# A nanobody against a Lactococcus GGDEF protein

The target was a GGDEF domain-containing protein from Lactococcus formosensis. The site combined a helical face, carrying aromatic and charged side chains, with neighboring strands.

Target sequence: MSFFDIDNFKHINDHYGHSLGDYVLKEICVLIKKHLRETGENGQLFRYGGDEFFLLFRNRKGEEVRDIMELIAKQISGCVFQASSNTIKTSISVGVVEITDKVTRDQAIYRVDKHLYIAKENGKNQVYFK

Starting nanobody: QVQLVESGGGSVQAGGSLRLSCAASGKTEYLFPMGWFRQAPGKEREGVAALRPGSRKTYYADSVKGRFTVSLDNAKNTVYLQMNSLKPEDTALYYCAAVNPLIRNFFSVSSYSYWGQGTQVTVSA

Backbone model:
């Protein structure tokens, strides 16, 4: 399981307005879905809040999810989002956990949210898995 | 297994400030998110502010945005509500609550599993 958000999304909304923020958010979702299709990965994307998402993979170890999310994060950080006369660059920070029979749903959600926080504290634009 | 204890309520004049505390004890590893609610006489309980302990993301009701600040002290497992520029309409019984981790509406009373007993805040004109 991975949980991620858009780095500096409040700043994007404050500086460019909510319409461009919504555009960036939608384009990031399009990029992720395209990546999953092209690589044959079975990830399911769920929006949790304004700029926060879960991406769930079946039958994947935590290290495999980390590696998938690192490629996705790299694609997003390399992308230029163009809307009207504006060019916007951003990135995502990602927390990863492995779901096992020994980990409850609530523990997994708490840990993945904490891992997202660690990714942000380590400088953003990265994936944290431990 | 989780207990929530509020403190810091009291009486203050309009324009004043108060800081509420919510100390969490017991098994807090999966408490996520935590929220502040209030109930004025004759009104329904309403959400005020919320915080996710893991990410420390914060959420505010429009009526308090810019005046209230929620924060976390991890070492003490304590969530604070700093209330500035208080108005008479902020007079209410304030509750601390902890939510189910999968909740999307942080201000939905029915989704919260653990509640404190409440602390009274009174703002005089």
């Amino acid at each position: 399981m991975s949980f991620f958000d858009i780095d500096n999304f409040k700043h994007i909304n404050d500086h460019y307005g909510h319409s461009l923020g919504d555009y960036v958010l939608k384009e990031i979702c399009v990029l992720i879905k395209k990546h999953l299709r092209e690589t044959g990965e079975n990830g399911q994307l769920f929006r949790y809040g304004g700029d926060e998402f879960f991406l769930l993979f079946r039958n994947r170890k935590g290290e495999e999810v980390r590696d998938i999310m690192e490629l996705i994060a790299k694609q997003i950080s390399g992308c230029v989002f163009q809307a009207s006369s504006n060019t916007i660059k951003t990135s995502i920070s990602v927390g990863v956990v492995e779901i096992t029979d020994k980990v409850t749903r609530d523990q997994a959600i708490y840990r993945v949210d904490k891992h997202l926080y660690i990714a942000k504290e380590n400088g953003k634009n990265q994936v944290y898995f431990k | 297994q989780v207990q929530l204890v509020e403190s810091g309520g009291g009486s203050v004049q309009a324009g004043g400030s108060l800081r509420l505390s919510c100390a969490a004890s017991g098994k807090t590893e999966y408490l996520f998110p935590m929220g502040w609610f209030r109930q004025a006489p004759g009104k329904e309980r309403e959400g005020v502010a919320a915080l996710r302990p893991g990410s420390r993301k914060t959420y505010y009701a429009d009526s308090v945005k810019g005046r209230f600040t929620v924060s976390l002290d991890n070492a003490k497992n304590t969530v604070y509500l700093q209330m500035n520029s208080l108005k008479p309409e902020d007079t209410a019984l304030y509750y601390c609550a902890a939510v189910n981790p999968l909740i999307r509406n942080f201000f939905s009373v029915s989704s919260y599993s653990y509640w404190g007993q409440g602390t009274q805040v009174t703002v005089s004109a």

On the target, D106, Q107, I109, Y110, R111, D113, K114 and Y117 formed the helical face. F3, R47, Y48, E52 and F54 lay in strands, and D51 in a loop. Numbering is sequential along each chain and follows no antibody scheme.

All structures and binding outcomes here were computed, and none came from an experiment. A script made each variant from the best design so far, called the working design.

## CDR2 and its neighboring loops

G54Q+R104L, in CDR2 and CDR3, was predicted to bind more weakly than the starting nanobody. Neither design could be placed reliably on the target, so contacts could not explain the difference.

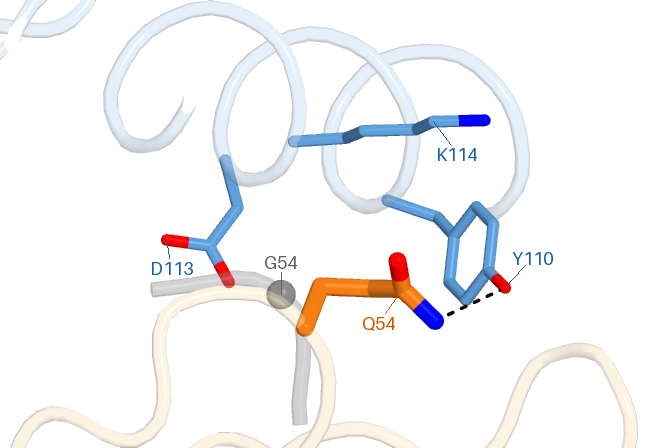
G54Q near target Y110, D113 and K114, with the old side chain in gray, the new one in orange and target residues in blue. Each close-up shows one of several predicted models, with close polar atoms joined by dashes; the text follows the consensus of the predictions, so the two can differ.

E29I+S55H, in CDR1 and CDR2, was disfavored by the calculation. It exchanged an acid for a hydrophobic side chain and a small hydroxyl for a ring, but the binding geometry remained uncertain. The starting sequence stayed the working design.

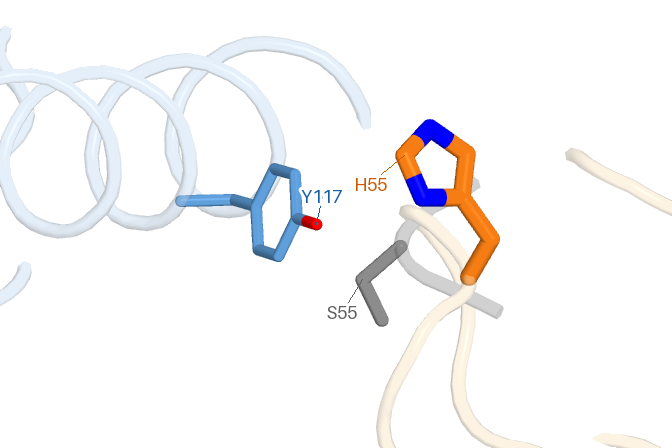
S55H near target Y117, with the old binder laid onto the new pose.

G54A+R56Y+N100S was predicted to improve binding and became the working design. The nanobody now had a well-defined placement. In CDR2, A54 nestled against target Y110, D113 and K114, and Y56 rested on target Y117. In CDR3, S100 hydrogen-bonded to target D106. An added methyl group and an aromatic ring plausibly suited this tyrosine-bearing face, although no single mutation could be credited.

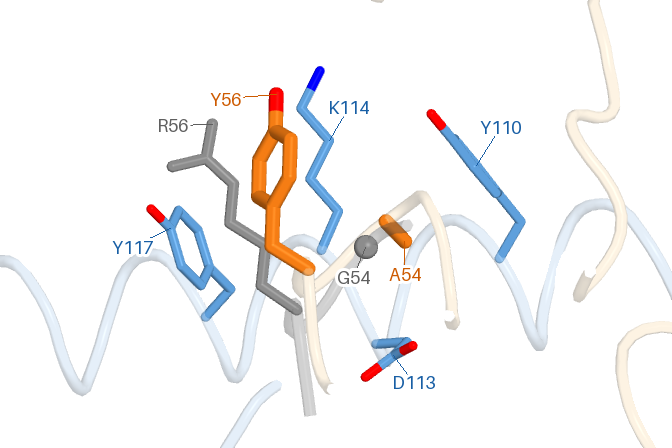
G54A and R56Y with target Y110, D113, K114 and Y117.

## Contacts across the strands and helix

L102V, in CDR3, was predicted to impair binding. Leucine had reached a hydrophobic patch formed by target Y48, F54 and I109, whereas the valine variant had no dependable placement. The shorter, beta-branched side chain probably could not span that patch.

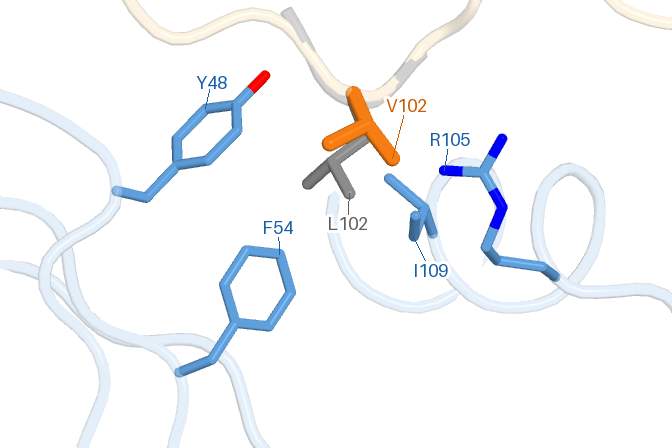
L102V with target Y48, F54, R105 and I109.

With Y56L+I103W, the nanobody was predicted to bind more weakly, and its position became uncertain. Y56 had lain against target Y117, while I103 in CDR3 had made a backbone hydrogen bond to target Y48. Losing the ring at 56 or crowding that bond with tryptophan could each have been responsible.

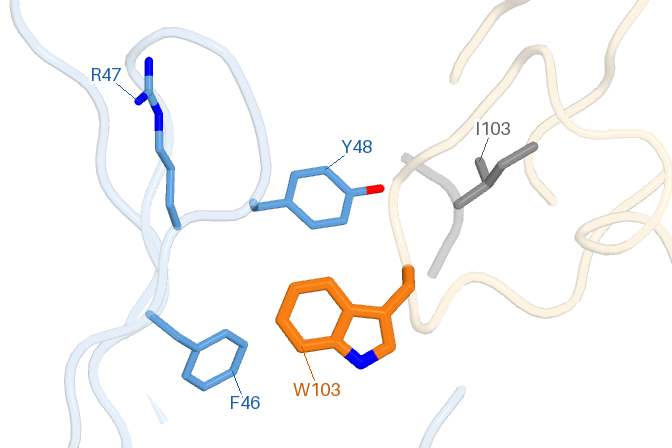
I103W beside target F46, R47 and Y48.

Y30Q+S55T+F106L, one mutation in each CDR, was strongly disfavored by the calculation. Y30 had packed against and hydrogen-bonded to target Q107. S55 had hydrogen-bonded to target D113 and leaned on Y117, and F106 had only grazed target Y48. The new contacts were unresolved, but a lost ring at 30 or an extra methyl at 55 seemed a possible cause.

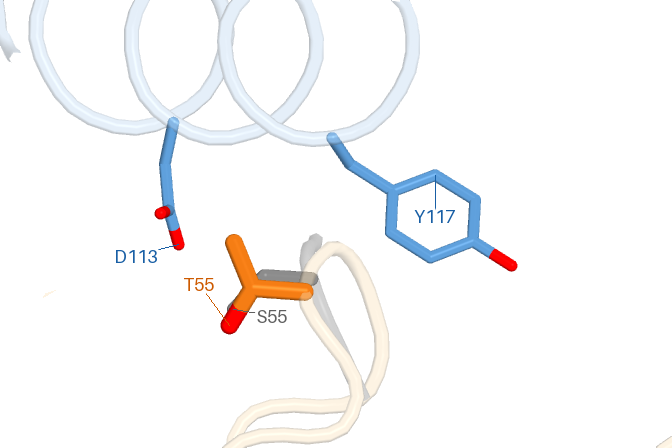
S55T with target D113 and Y117.

S100H, in CDR3, was predicted to bind more tightly and was carried forward. Histidine gave up serine's hydrogen bond to target D106 and kept only a glancing contact. Binder P101 lost its packing against target D106 and I109, while in CDR1, Y30 gained packing against target Y110 and F32 against target D113. The benefit may have come from this shift toward CDR1, since histidine itself made little contact.

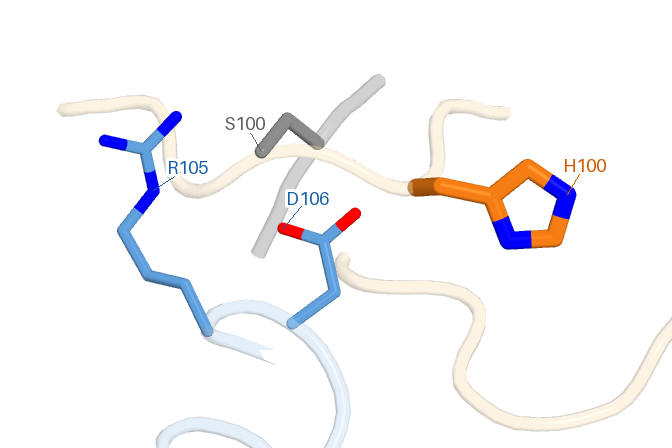
S100H near target R105 and D106.

## Aromatic and charged contacts of CDR1 and CDR2

F32W+Y56W was predicted to impair binding severely. F32 had sat against target I109 and D113, and Y56 against target Y117. With both rings enlarged, no reliable complex emerged, suggesting that at least one position could not accommodate tryptophan.

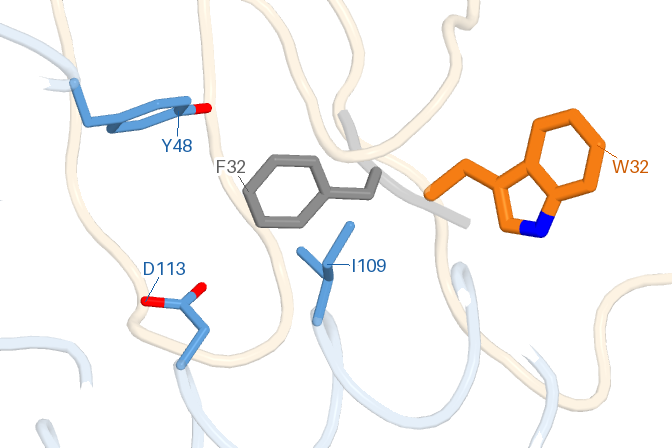
F32W with target Y48, I109 and D113.

For F32K+R52L+Y59E, the prediction was much weaker binding, with no settled placement. Binder R52 had formed salt bridges with target E52 and D113, which leucine could not make. Lysine put a charge where F32 had met target I109, and glutamate replaced a CDR2 tyrosine that had brushed target E52. Lost salt bridges, a buried charge and repulsion between acids were all plausible costs.

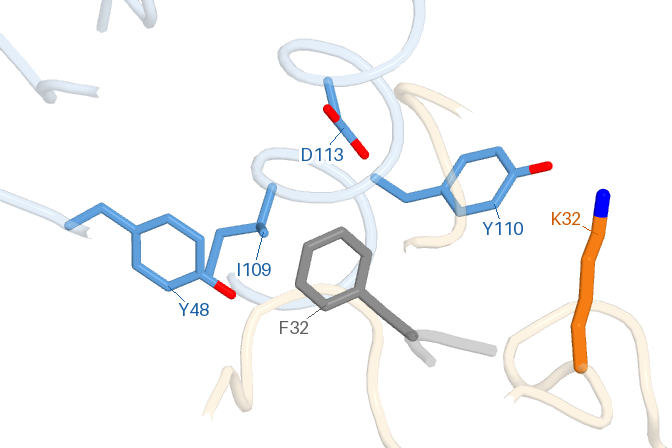
F32K with target Y48, I109, Y110 and D113, the variant laid onto the earlier design's pose.

Y30V+Y56L was heavily disfavored by the calculation. Y30 had packed against target Q107 and Y110, and Y56 against target Y117. The variant could not be positioned with confidence. Its smaller aliphatic side chains probably lacked the broad surfaces that had matched the target's tyrosines.

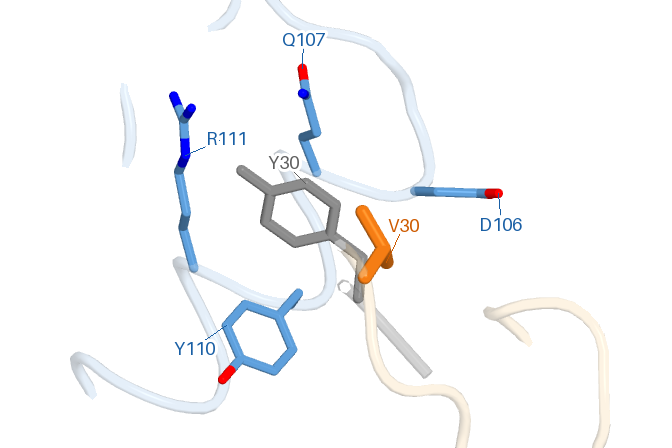
Y30V with target D106, Q107, Y110 and R111.

## The hydrophobic patch and the helical face

L102N was predicted to bind far more weakly. Where leucine had packed against target Y48, F54 and I109, asparagine only skimmed Y48 and I109. Binder I103 lost its backbone hydrogen bond to target Y48, and R104 lost its bonds to the backbone of target R47 and Y48. New contacts from binder R52 to target F3 and D113, and from S55 to target D113, did not compensate. Together with L102V, this suggested that leucine's reach and hydrophobicity both helped hold CDR3 against the strands.

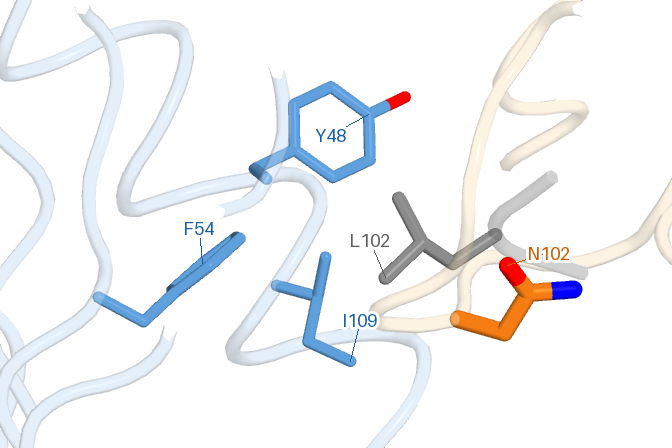
L102N with target Y48, F54 and I109.

E29D+P53V was predicted to bind far more tightly and became the working design. In CDR1, neither acid at 29 made a lasting target contact. In CDR2, valine touched target Y110 as lightly as proline had, and elsewhere binder F32 lost its packing against target D113. The contacts did not explain the gain. Removing proline may have relaxed CDR2, but neither mutation was tried alone.

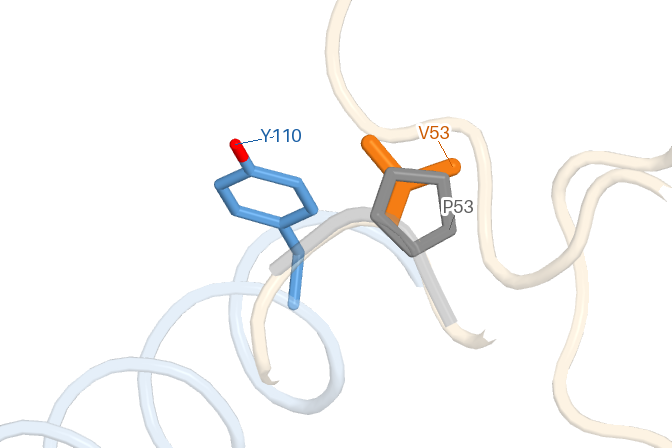
P53V beside target Y110.

A54G+H100N+P101K was strongly disfavored by the calculation. Alanine's close fit against target Y110, D113 and K114 gave way to faint glycine contacts with those residues and Y117. Binder positions 100 and 101 stayed in marginal contact with target D106. F32 regained packing against target D113, but Y30 lost a hydrogen bond to target R111 and K57 lost packing against target E52. The missing methyl may have loosened CDR2, though the CDR3 mutations could also have contributed.

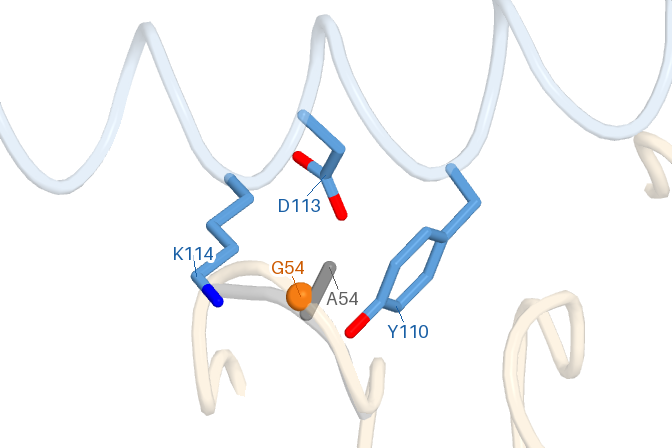
A54G with target Y110, D113 and K114.

## Around target Y117 and Y48

Y56F+Y59A, both in CDR2, was predicted to impair binding greatly. Y56 had rested on target Y117 and Y59 had lightly met target E52, but the variant's contacts were uncertain. Since phenylalanine kept the ring at 56, the cost may have come from its missing hydroxyl or from lost structural support at 59.

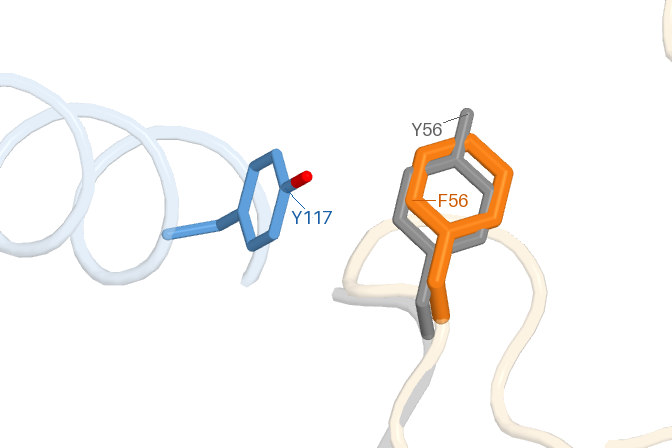
Y56F beside target Y117.

L31F+F106Y was predicted to bind more weakly. In CDR1, position 31 remained at the edge of target Y110. In CDR3, tyrosine turned a slight contact with target Y48 into a hydrogen bond, while binder K57 lost its packing against target E52. A new hydrogen bond need not repay the cost of stripping water from its partners, though the contacts did not settle the cause here.

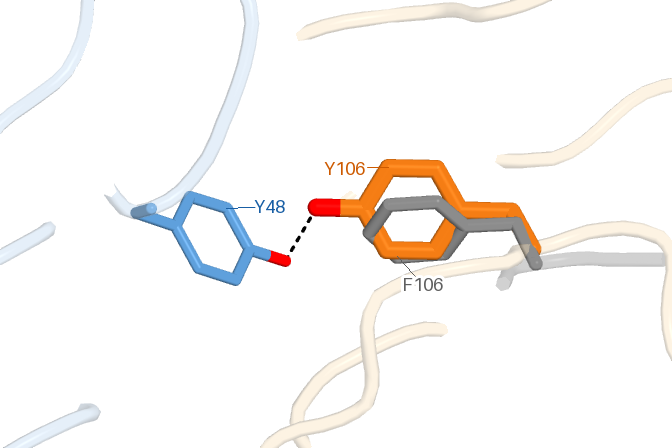
F106Y beside target Y48.

R52S+Y56W+I103V was sharply disfavored by the calculation and left the binding geometry undefined. Serine could not replace arginine's salt bridges to target E52 and D113. The other mutations may have disturbed the packing of Y56 against target Y117 and the backbone bond from I103 to target Y48.

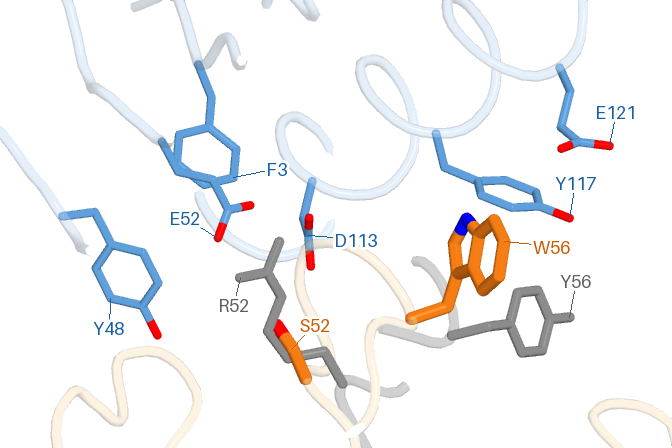
Y56W and R52S with target F3, Y48, E52, D113, Y117 and E121, the variant laid onto the earlier design's pose.

## The whole interface

The best design carried E29D+P53V+G54A+R56Y+N100H, with position 100 having passed through serine. It was predicted to bind far more tightly than the start, through a confidently modelled interface.

Final nanobody: QVQLVESGGGSVQAGGSLRLSCAASGKTDYLFPMGWFRQAPGKEREGVAALRVASYKTYYADSVKGRFTVSLDNAKNTVYLQMNSLKPEDTALYYCAAVHPLIRNFFSVSSYSYWGQGTQVTVSA

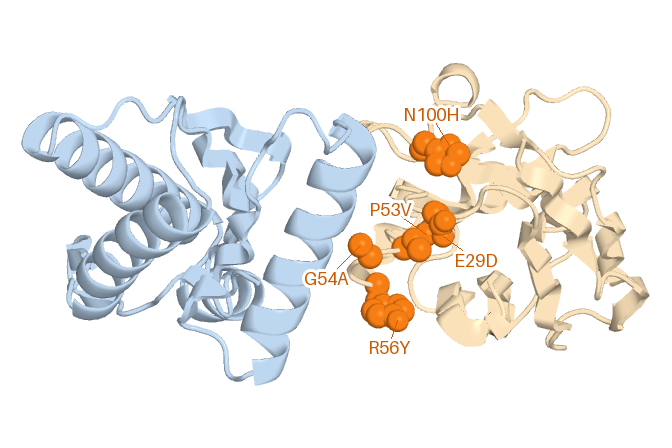
The final complex, with the target in pale blue, the binder in pale orange and side chains that differ from the start as orange spheres.

Along the helical face, the predictions favored tyrosines flanking small residues. Binder Y30 met target Q107, Y110 and R111, and Y56 met target Y117. Between them, A54 fitted against target Y110, D113 and K114, and S55 hydrogen-bonded to target D113. Positive side chains complemented the acids, with binder R52 bridging target E52 and D113, and K57 pairing with target E52.

At the strands, the predictions favored leucine at binder position 102, against target Y48, F54 and I109. Binder F32 shared that patch, while I103 and R104 added hydrogen bonds involving the backbone. Histidine at 100 and the D29 and V53 pair were also favored, despite little direct contact.

The clearest change to avoid, by these predictions, was a shorter or polar side chain at 102. Variants that removed R52 or replaced Y30, F32 or Y56, whether with aromatic or other side chains, were also disfavored, although those mutations were only tried in combination.